The surface this binder covers is a largely helical, acidic stretch near the N-terminus of large ribosomal subunit protein uL29 from Cyanobacterium, where a short loop joins two helices. The binder is an antibody Fv.

Target sequence: MAYRSIAEARNLSDEELTAEITSAKQKLFQLRLAQTTGRLEKPHEFKHTRRWVAQLLTIQTERQKGIVRKTTSNIGA

Starting design: VH: EVQLVESGGGLVQPGGSLRLSCAASGFDFSRAFIHWVRKAPGKGLEWVARIYTRHNIKRYADSVKGRFTISADTSKNTAYLQMNSLRAEDTAVYYCSRDDLEIANALAYWGQGTLVTVSS VL: DIQMTQSPSSLSASVGDRVTITCRASQDIDDHLAWYQEKPGKAPKLLIYSADELHSGVPSRFSGSRSGTDFTLTISSLQPEDFATYYCQQNDGGGVTFGQGTKVEIK

The predicted pose of the binder on its target:
Amino acid sequence: MAYRSIAEARNLSDEELTAEITSAKQKLFQLRLAQTTGRLEKPHEFKHTRRWVAQLLTIQTERQKGIVRKTTSNIGA
Amino acid sequence: EVQLVESGGGLVQPGGSLRLSCAASGFDFSRAFIHWVRKAPGKGLEWVARIYTRHNIKRYADSVKGRFTISADTSKNTAYLQMNSLRAEDTAVYYCSRDDLEIANALAYWGQGTLVTVSS
Amino acid sequence: DIQMTQSPSSLSASVGDRVTITCRASQDIDDHLAWYQEKPGKAPKLLIYSADELHSGVPSRFSGSRSGTDFTLTISSLQPEDFATYYCQQNDGGGVTFGQGTKVEIK
């Protein structure tokens, strides 16, 4: 199972981003519960979901601060 | 291999209805961005609608709001465009298109299109 | 509602010429701009995404650039297979808009 790309997160509208953050956090909660009760069958799913939540929150923060996605001329720094 | 195959196009009278289908394969349809884009004869590309299948969130061009409905059936890996109250200006080749998971804000994959003709 | 103003509407050029096509967005769209090539009877093909990123399999003679809300597609040395109509496209998360298109004709 490959990690989800931050590019996929950047395709989300503000409405879609809010919905995906809620859904991903709910999934992460269920995975934490499964881990705590010894019922986690796919440990890598927990790691992948944490990373996805982090990527989504990064995009949310960028949009709240008005951070403009870089242009090629600004990448070289 | 990503594939998008449109179907359901045809000849219809003004005021009529058609449903287009976009059969998808080669990617996870349960978390996909699916678009419909059309090209009318002698005109440029026009975006029509988008669905984010994960949350069933839909967006439409102003020209089709209230007349067209985009939807998806993840159990069939198929997106749909229900077109009602069709007008002559809806005559076009309709493409199904999808963003790449590695590419932001661009339509990387396209079907071959299905022709809709609205004529008396 | 974001408008994309593409120019010119058409141009004629010879093989080997440098060709430049521009799009102006009506408001700030960051680098959320893509360029497409369309040939008669075929689906559009993605050339450039994120204003200046070359899509896989696209020849290096194609390039994109951005200055504020002005975006440019450049073909550094026009080839016979490059006659086509070119479109810019923005995606603001709420909807997608294409420019009007530029038809490139080979002399």

The prefixes H: and L: mark the binder's heavy and light chains, and residues without a prefix belong to the target. Numbering runs sequentially along each chain and follows no antibody convention. Every structure and every effect on binding described here is a computed estimate, plausible perhaps, but never measured.

At the start, CDR-H2 lies against the helix bearing Glu15, Glu16 and Glu20, while CDR-H1 and CDR-H3 cover the region from Arg4 to Leu12. The light chain reaches Val68 and Arg69 through L:Asp30. Each step is made on the best design so far and compared with it.

The first step pairs H:Arg54His with H:Asp99Gly, and predicted affinity is about the same. The arginine forms a salt bridge with Glu20 and a hydrogen bond to Ser23, but lies near the like charge of Arg4; histidine only hydrogen-bonds to Glu20. Glycine gives up the aspartate's contact with Asn11, and other contacts to Asn11 fall away while H:Tyr52 gains a hydrogen bond to Glu20. Gains and losses may cancel, and neither substitution is kept.

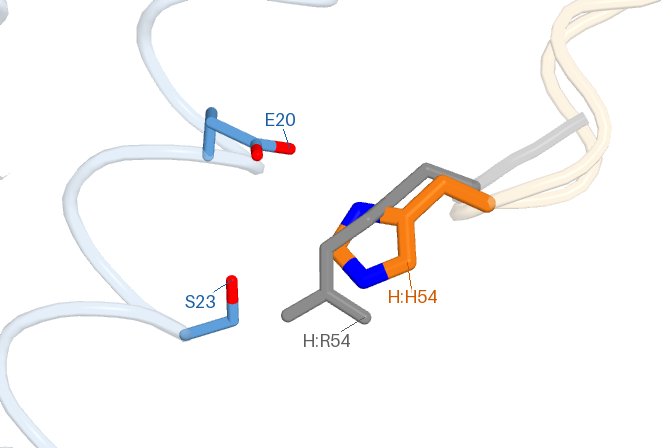
H:Arg54His beside Glu20 and Ser23, with the old side chain in gray, the new in orange and target residues in blue. Here and below, any dashes link polar atoms that lie close in one sampled model; the discussion ignores those that don't recur across predictions.

With L:Gly93Glu in CDR-L3, the design is predicted to bind worse. The glycine only grazes Ser13, and the variant cannot be placed reliably on the target, so its contacts are unknown. A larger, negative side chain may be unwelcome near this acidic surface.

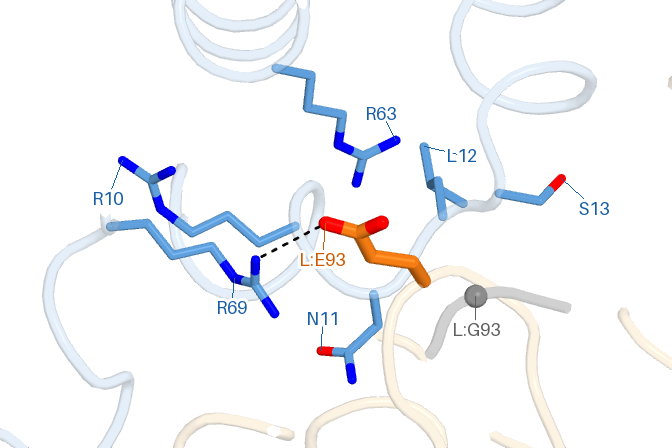
L:Gly93Glu with the target segment from Arg10 to Ser13, and Arg63 and Arg69.

H:Leu101Phe in CDR-H3 lowers predicted affinity. Leucine rests against Glu8, whereas the phenylalanine variant has no dependable bound arrangement. The contacts do not explain the loss.

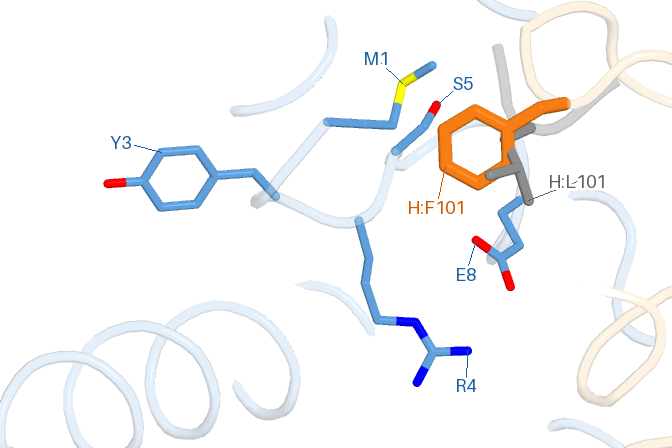
H:Leu101Phe near Tyr3, Arg4, Ser5 and Glu8.

Next comes H:Ile57Val in CDR-H2, and the modelled interface deteriorates. Isoleucine lies against Glu15 and Glu16, a reminder that glutamate offers methylene groups for packing as well as a charge. The variant's placement is uncertain, but valine, one carbon smaller, may fill this space less well.

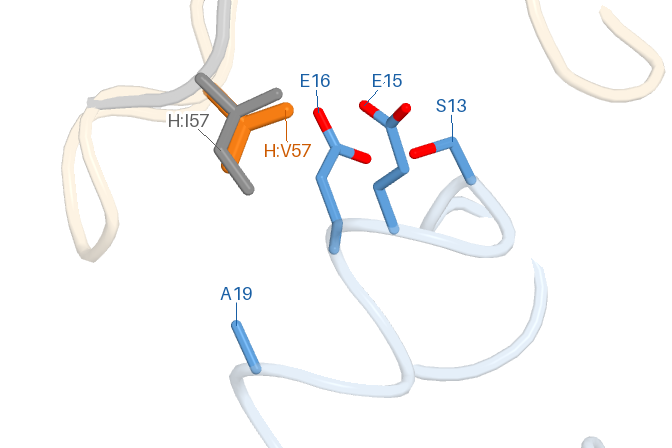
H:Ile57Val with Ser13, Glu15, Glu16 and Ala19.

The CDR-H1 substitution H:Arg31Trp is predicted to weaken binding. The arginine makes a salt bridge with Glu8 and touches Arg4 despite their shared charge. No trustworthy structure emerges with tryptophan, which would remove that repulsion but also the salt bridge, perhaps the greater of the two effects.

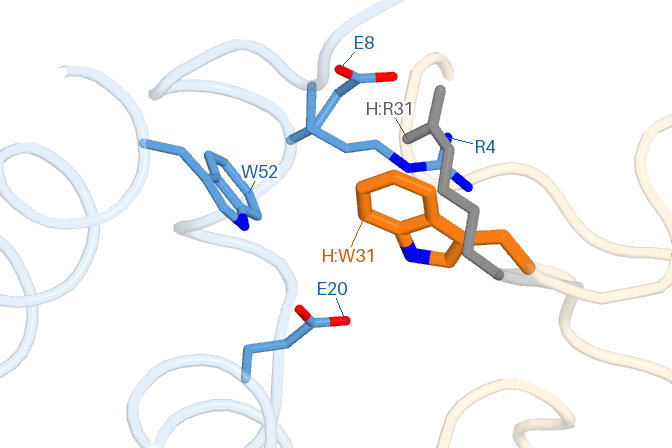
H:Arg31Trp among the target's Arg4, Glu8, Glu20 and Trp52.

Predicted affinity is lower for H:Ile103Ala in CDR-H3. The isoleucine merely brushes Ala7 and Asn11, and the variant's position is unresolved, so direct contacts explain little. The larger side chain might help to shape its own loop.

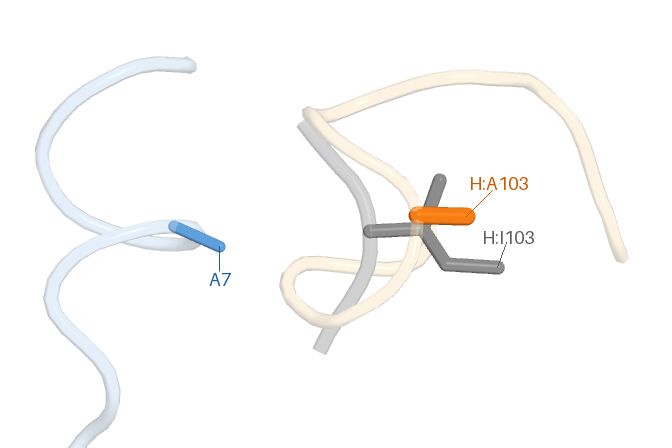
H:Ile103Ala near Ala7, with the variant laid onto the earlier design's pose.

H:Asn105Asp, in the same loop, gives a design expected to bind worse. The asparagine hydrogen-bonds to Asn11 through its backbone, as aspartate could in principle, though the variant's contacts cannot be established. Since the two side chains are nearly alike in shape, the added negative charge is a plausible cause.

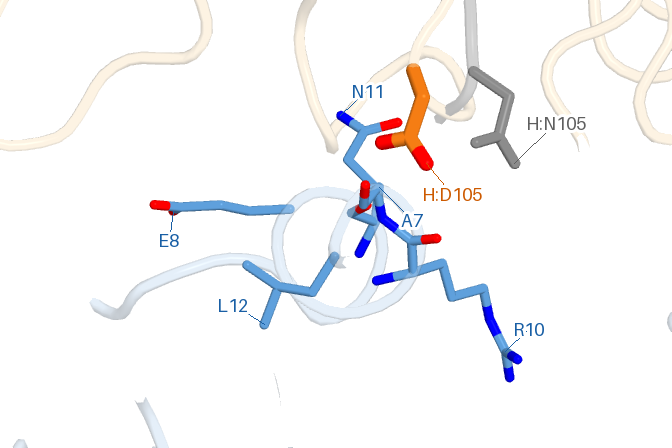
H:Asn105Asp overlaid on the earlier pose, with Ala7, Glu8, Arg10, Asn11 and Leu12.

On substituting H:Arg54Glu, the modelled interface deteriorates. Arginine's bonds to Glu20 and Ser23 give way to an ill-defined complex. Both arginine and the histidine tried earlier can donate a hydrogen bond to Glu20, whereas glutamate would presumably repel it.

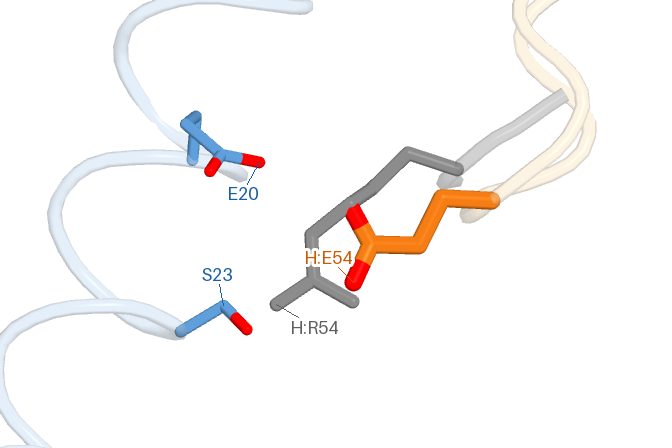
H:Arg54Glu superimposed on the earlier pose, beside Glu20 and Ser23.

L:Asp52Asn in CDR-L2 leaves predicted affinity essentially unchanged. Neither residue makes lasting contact with the target, and L:Asp30 stops packing against Arg69 at no evident cost. The substitution is not carried forward.

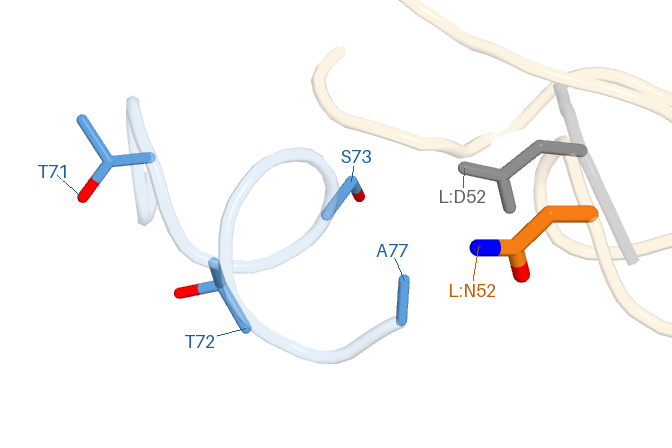
L:Asp52Asn with Thr71, Thr72, Ser73 and Ala77.

The H:Arg31Asp variant is predicted to bind worse. Aspartate might in principle pair with Arg4, but it replaces the salt bridge to Glu8 with a like charge, and no reliable binding mode appears. Together with the tryptophan result, this suggests that Glu8 is the partner that matters here. The starting design remains the best design so far.

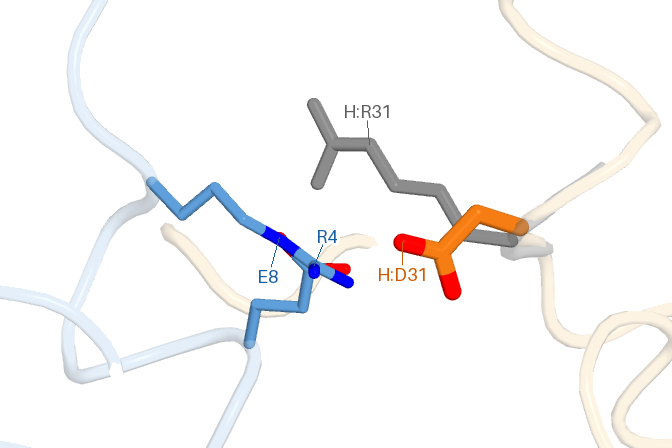
H:Arg31Asp placed on the earlier pose, with Arg4 and Glu8.

With H:Phe33Lys in CDR-H1, the modelled interface improves. Phenylalanine leans on Asn11 and Leu12; lysine keeps the Leu12 contact, hydrogen-bonds to the Asn11 backbone and forms a salt bridge with Glu16. Its hydrocarbon stem and charged tip seem to suit a site where a leucine, a backbone carbonyl and a carboxylate lie together. This apparently outweighs the loss of the bond from H:Arg50 to the Asn11 backbone and of the contacts between L:Asp30 and Arg69. The substitution is kept.

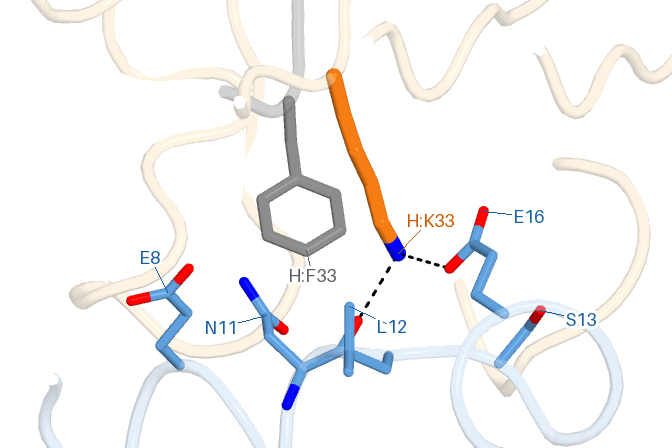
H:Phe33Lys with Glu8, Asn11, Leu12, Ser13 and Glu16.

Combining H:Tyr52Gln and H:Ile57Arg on this new background makes predicted affinity far lower. The tyrosine packs against Leu12 and Glu16, and the isoleucine against Glu15 and Glu16; without them, the binder finds no well-defined position. The two effects cannot be separated, but adding positive charge near glutamates is evidently not enough to make up for replacing these packing residues.

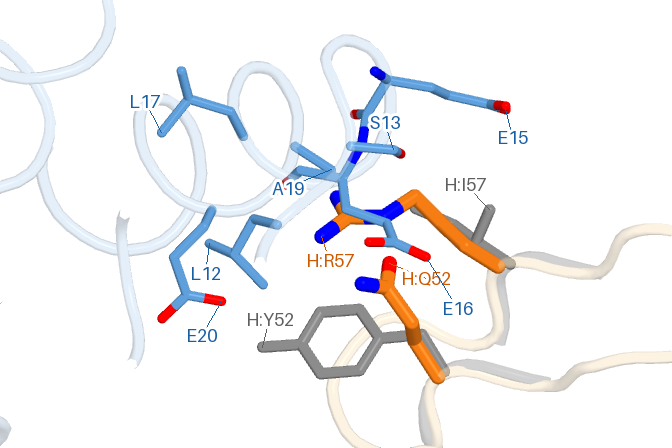
H:Tyr52Gln and H:Ile57Arg laid onto the earlier pose, with Leu12, Glu15, Glu16 and Glu20.

When H:His55Leu and H:Ala104Pro are made together, the design is predicted to bind better. In CDR-H2, leucine retains histidine's packing against Ala19 and Glu20 but loses its hydrogen bond to Glu20, while H:Tyr52 now both touches and hydrogen-bonds to that glutamate. In CDR-H3, proline only skims Asn11, as alanine does. Leucine may suit the nonpolar Ala19 and leave the carboxylate to the tyrosine, and proline may stiffen its loop, but neither can be credited alone. Both join H:Lys33 in the best design so far.

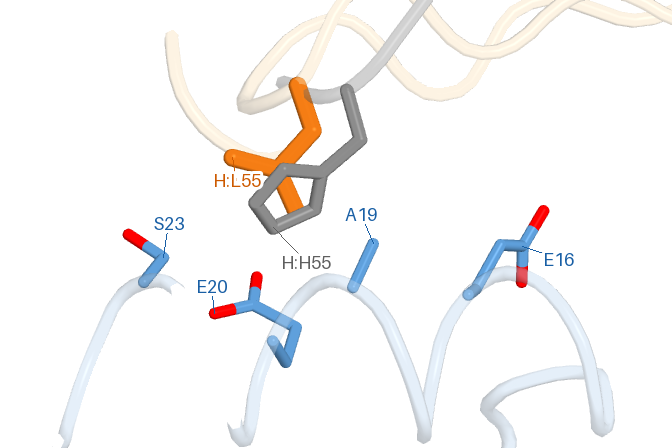
H:His55Leu with Glu16, Ala19, Glu20 and Ser23.

H:Ile57His makes the modelled interface deteriorate sharply. Isoleucine's packing on Glu15 and Glu16 is exchanged for a complex too uncertain to interpret. Taken with the valine and arginine variants, this points to a need for a nonpolar side chain of isoleucine's size and shape.

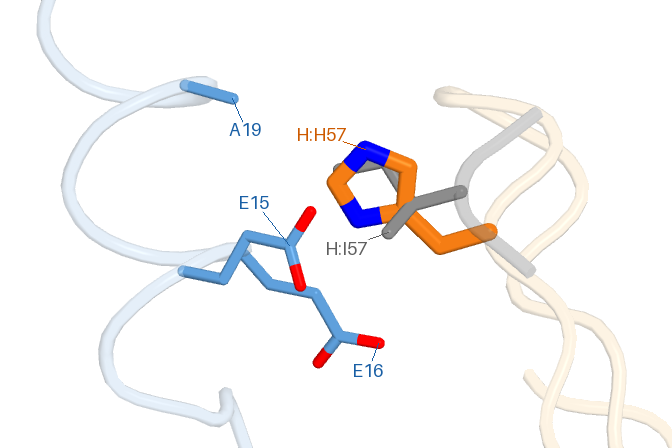
H:Ile57His beside Glu15, Glu16 and Ala19.

For H:Arg54Phe, predicted affinity is lower. The ring still rests on Glu20 and removes the like charge near Arg4, but the salt bridge to Glu20 and the hydrogen bond to Ser23 are gone. A new salt bridge from H:Arg31 to Glu20 does not appear to compensate. As the histidine and glutamate variants also suggest, position 54 seems to need a hydrogen-bond donor for Glu20.

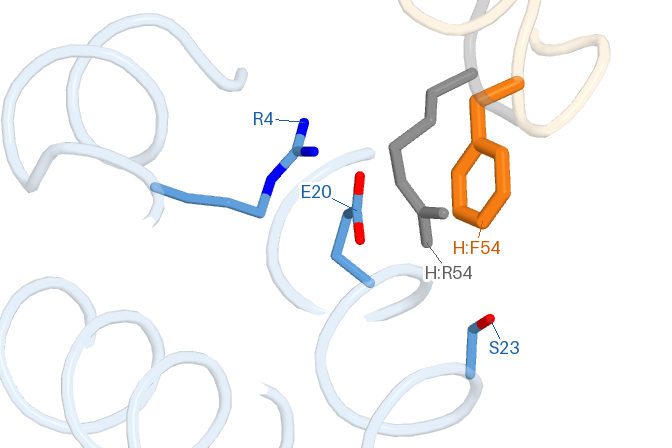
H:Arg54Phe with Arg4, Glu20 and Ser23.

H:Leu101Phe is tried again, and now predicted affinity is higher. Where leucine touches only Glu8, the broader ring lies across Ala7, Glu8 and Asn11, and H:Asp99 gains a hydrogen bond to Asn11. The same substitution is unfavorable in the starting design, so its value depends on the background. H:Lys33, H:Leu55 or H:Pro104 may position the loop to accept the ring, though no variant shows which. The substitution is retained.

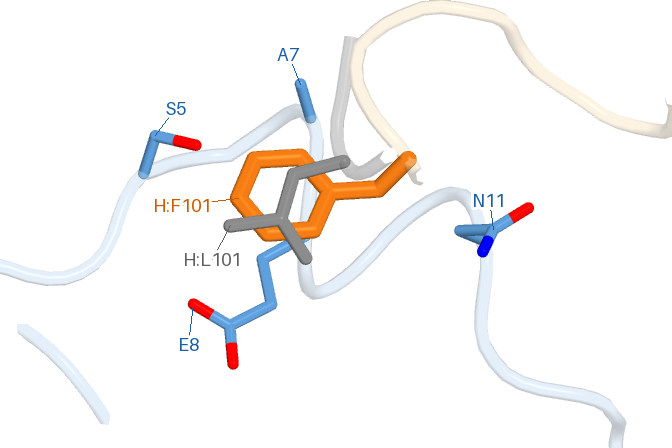
H:Leu101Phe with Ser5, Ala7, Glu8 and Asn11.

The best design overall carries H:Phe33Lys, H:His55Leu, H:Leu101Phe and H:Ala104Pro. It is predicted to bind far better than the start, and its interface is modelled with confidence.

Final design: VH: EVQLVESGGGLVQPGGSLRLSCAASGFDFSRAKIHWVRKAPGKGLEWVARIYTRLNIKRYADSVKGRFTISADTSKNTAYLQMNSLRAEDTAVYYCSRDDFEIPNALAYWGQGTLVTVSS VL: DIQMTQSPSSLSASVGDRVTITCRASQDIDDHLAWYQEKPGKAPKLLIYSADELHSGVPSRFSGSRSGTDFTLTISSLQPEDFATYYCQQNDGGGVTFGQGTKVEIK

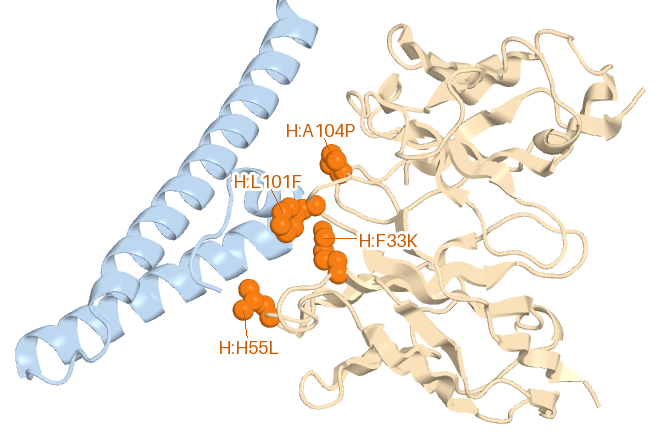
The whole final complex, with the target in pale blue, the binder in pale orange and the side chains that differ from the start as orange spheres.

Against this target, the predictions favor an interface carried by the heavy chain, with positive side chains placed at particular glutamates: H:Arg31 at Glu8, H:Lys33 and H:Arg50 at Glu16, and H:Arg54 at Glu20. Hydrogen bonds complete the polar network, from H:Lys33 and H:Asp99 to Asn11, from H:Tyr52 to Glu20 and from H:Arg54 to Ser23.

They also favor close packing between these charges: the ring of H:Tyr52 over Leu12, Glu16 and Glu20, isoleucine at H:57 over Glu15 and Glu16, and leucine at H:55, tested only alongside H:Pro104, over Ala19 and Glu20. Phenylalanine at H:101 is favored once the other retained substitutions are present. The predictions argue against new acidic residues facing this surface, against trading the arginines at H:31 and H:54 for large hydrophobic rings, and against shortening the isoleucines at H:57 and H:103 or making H:57 polar.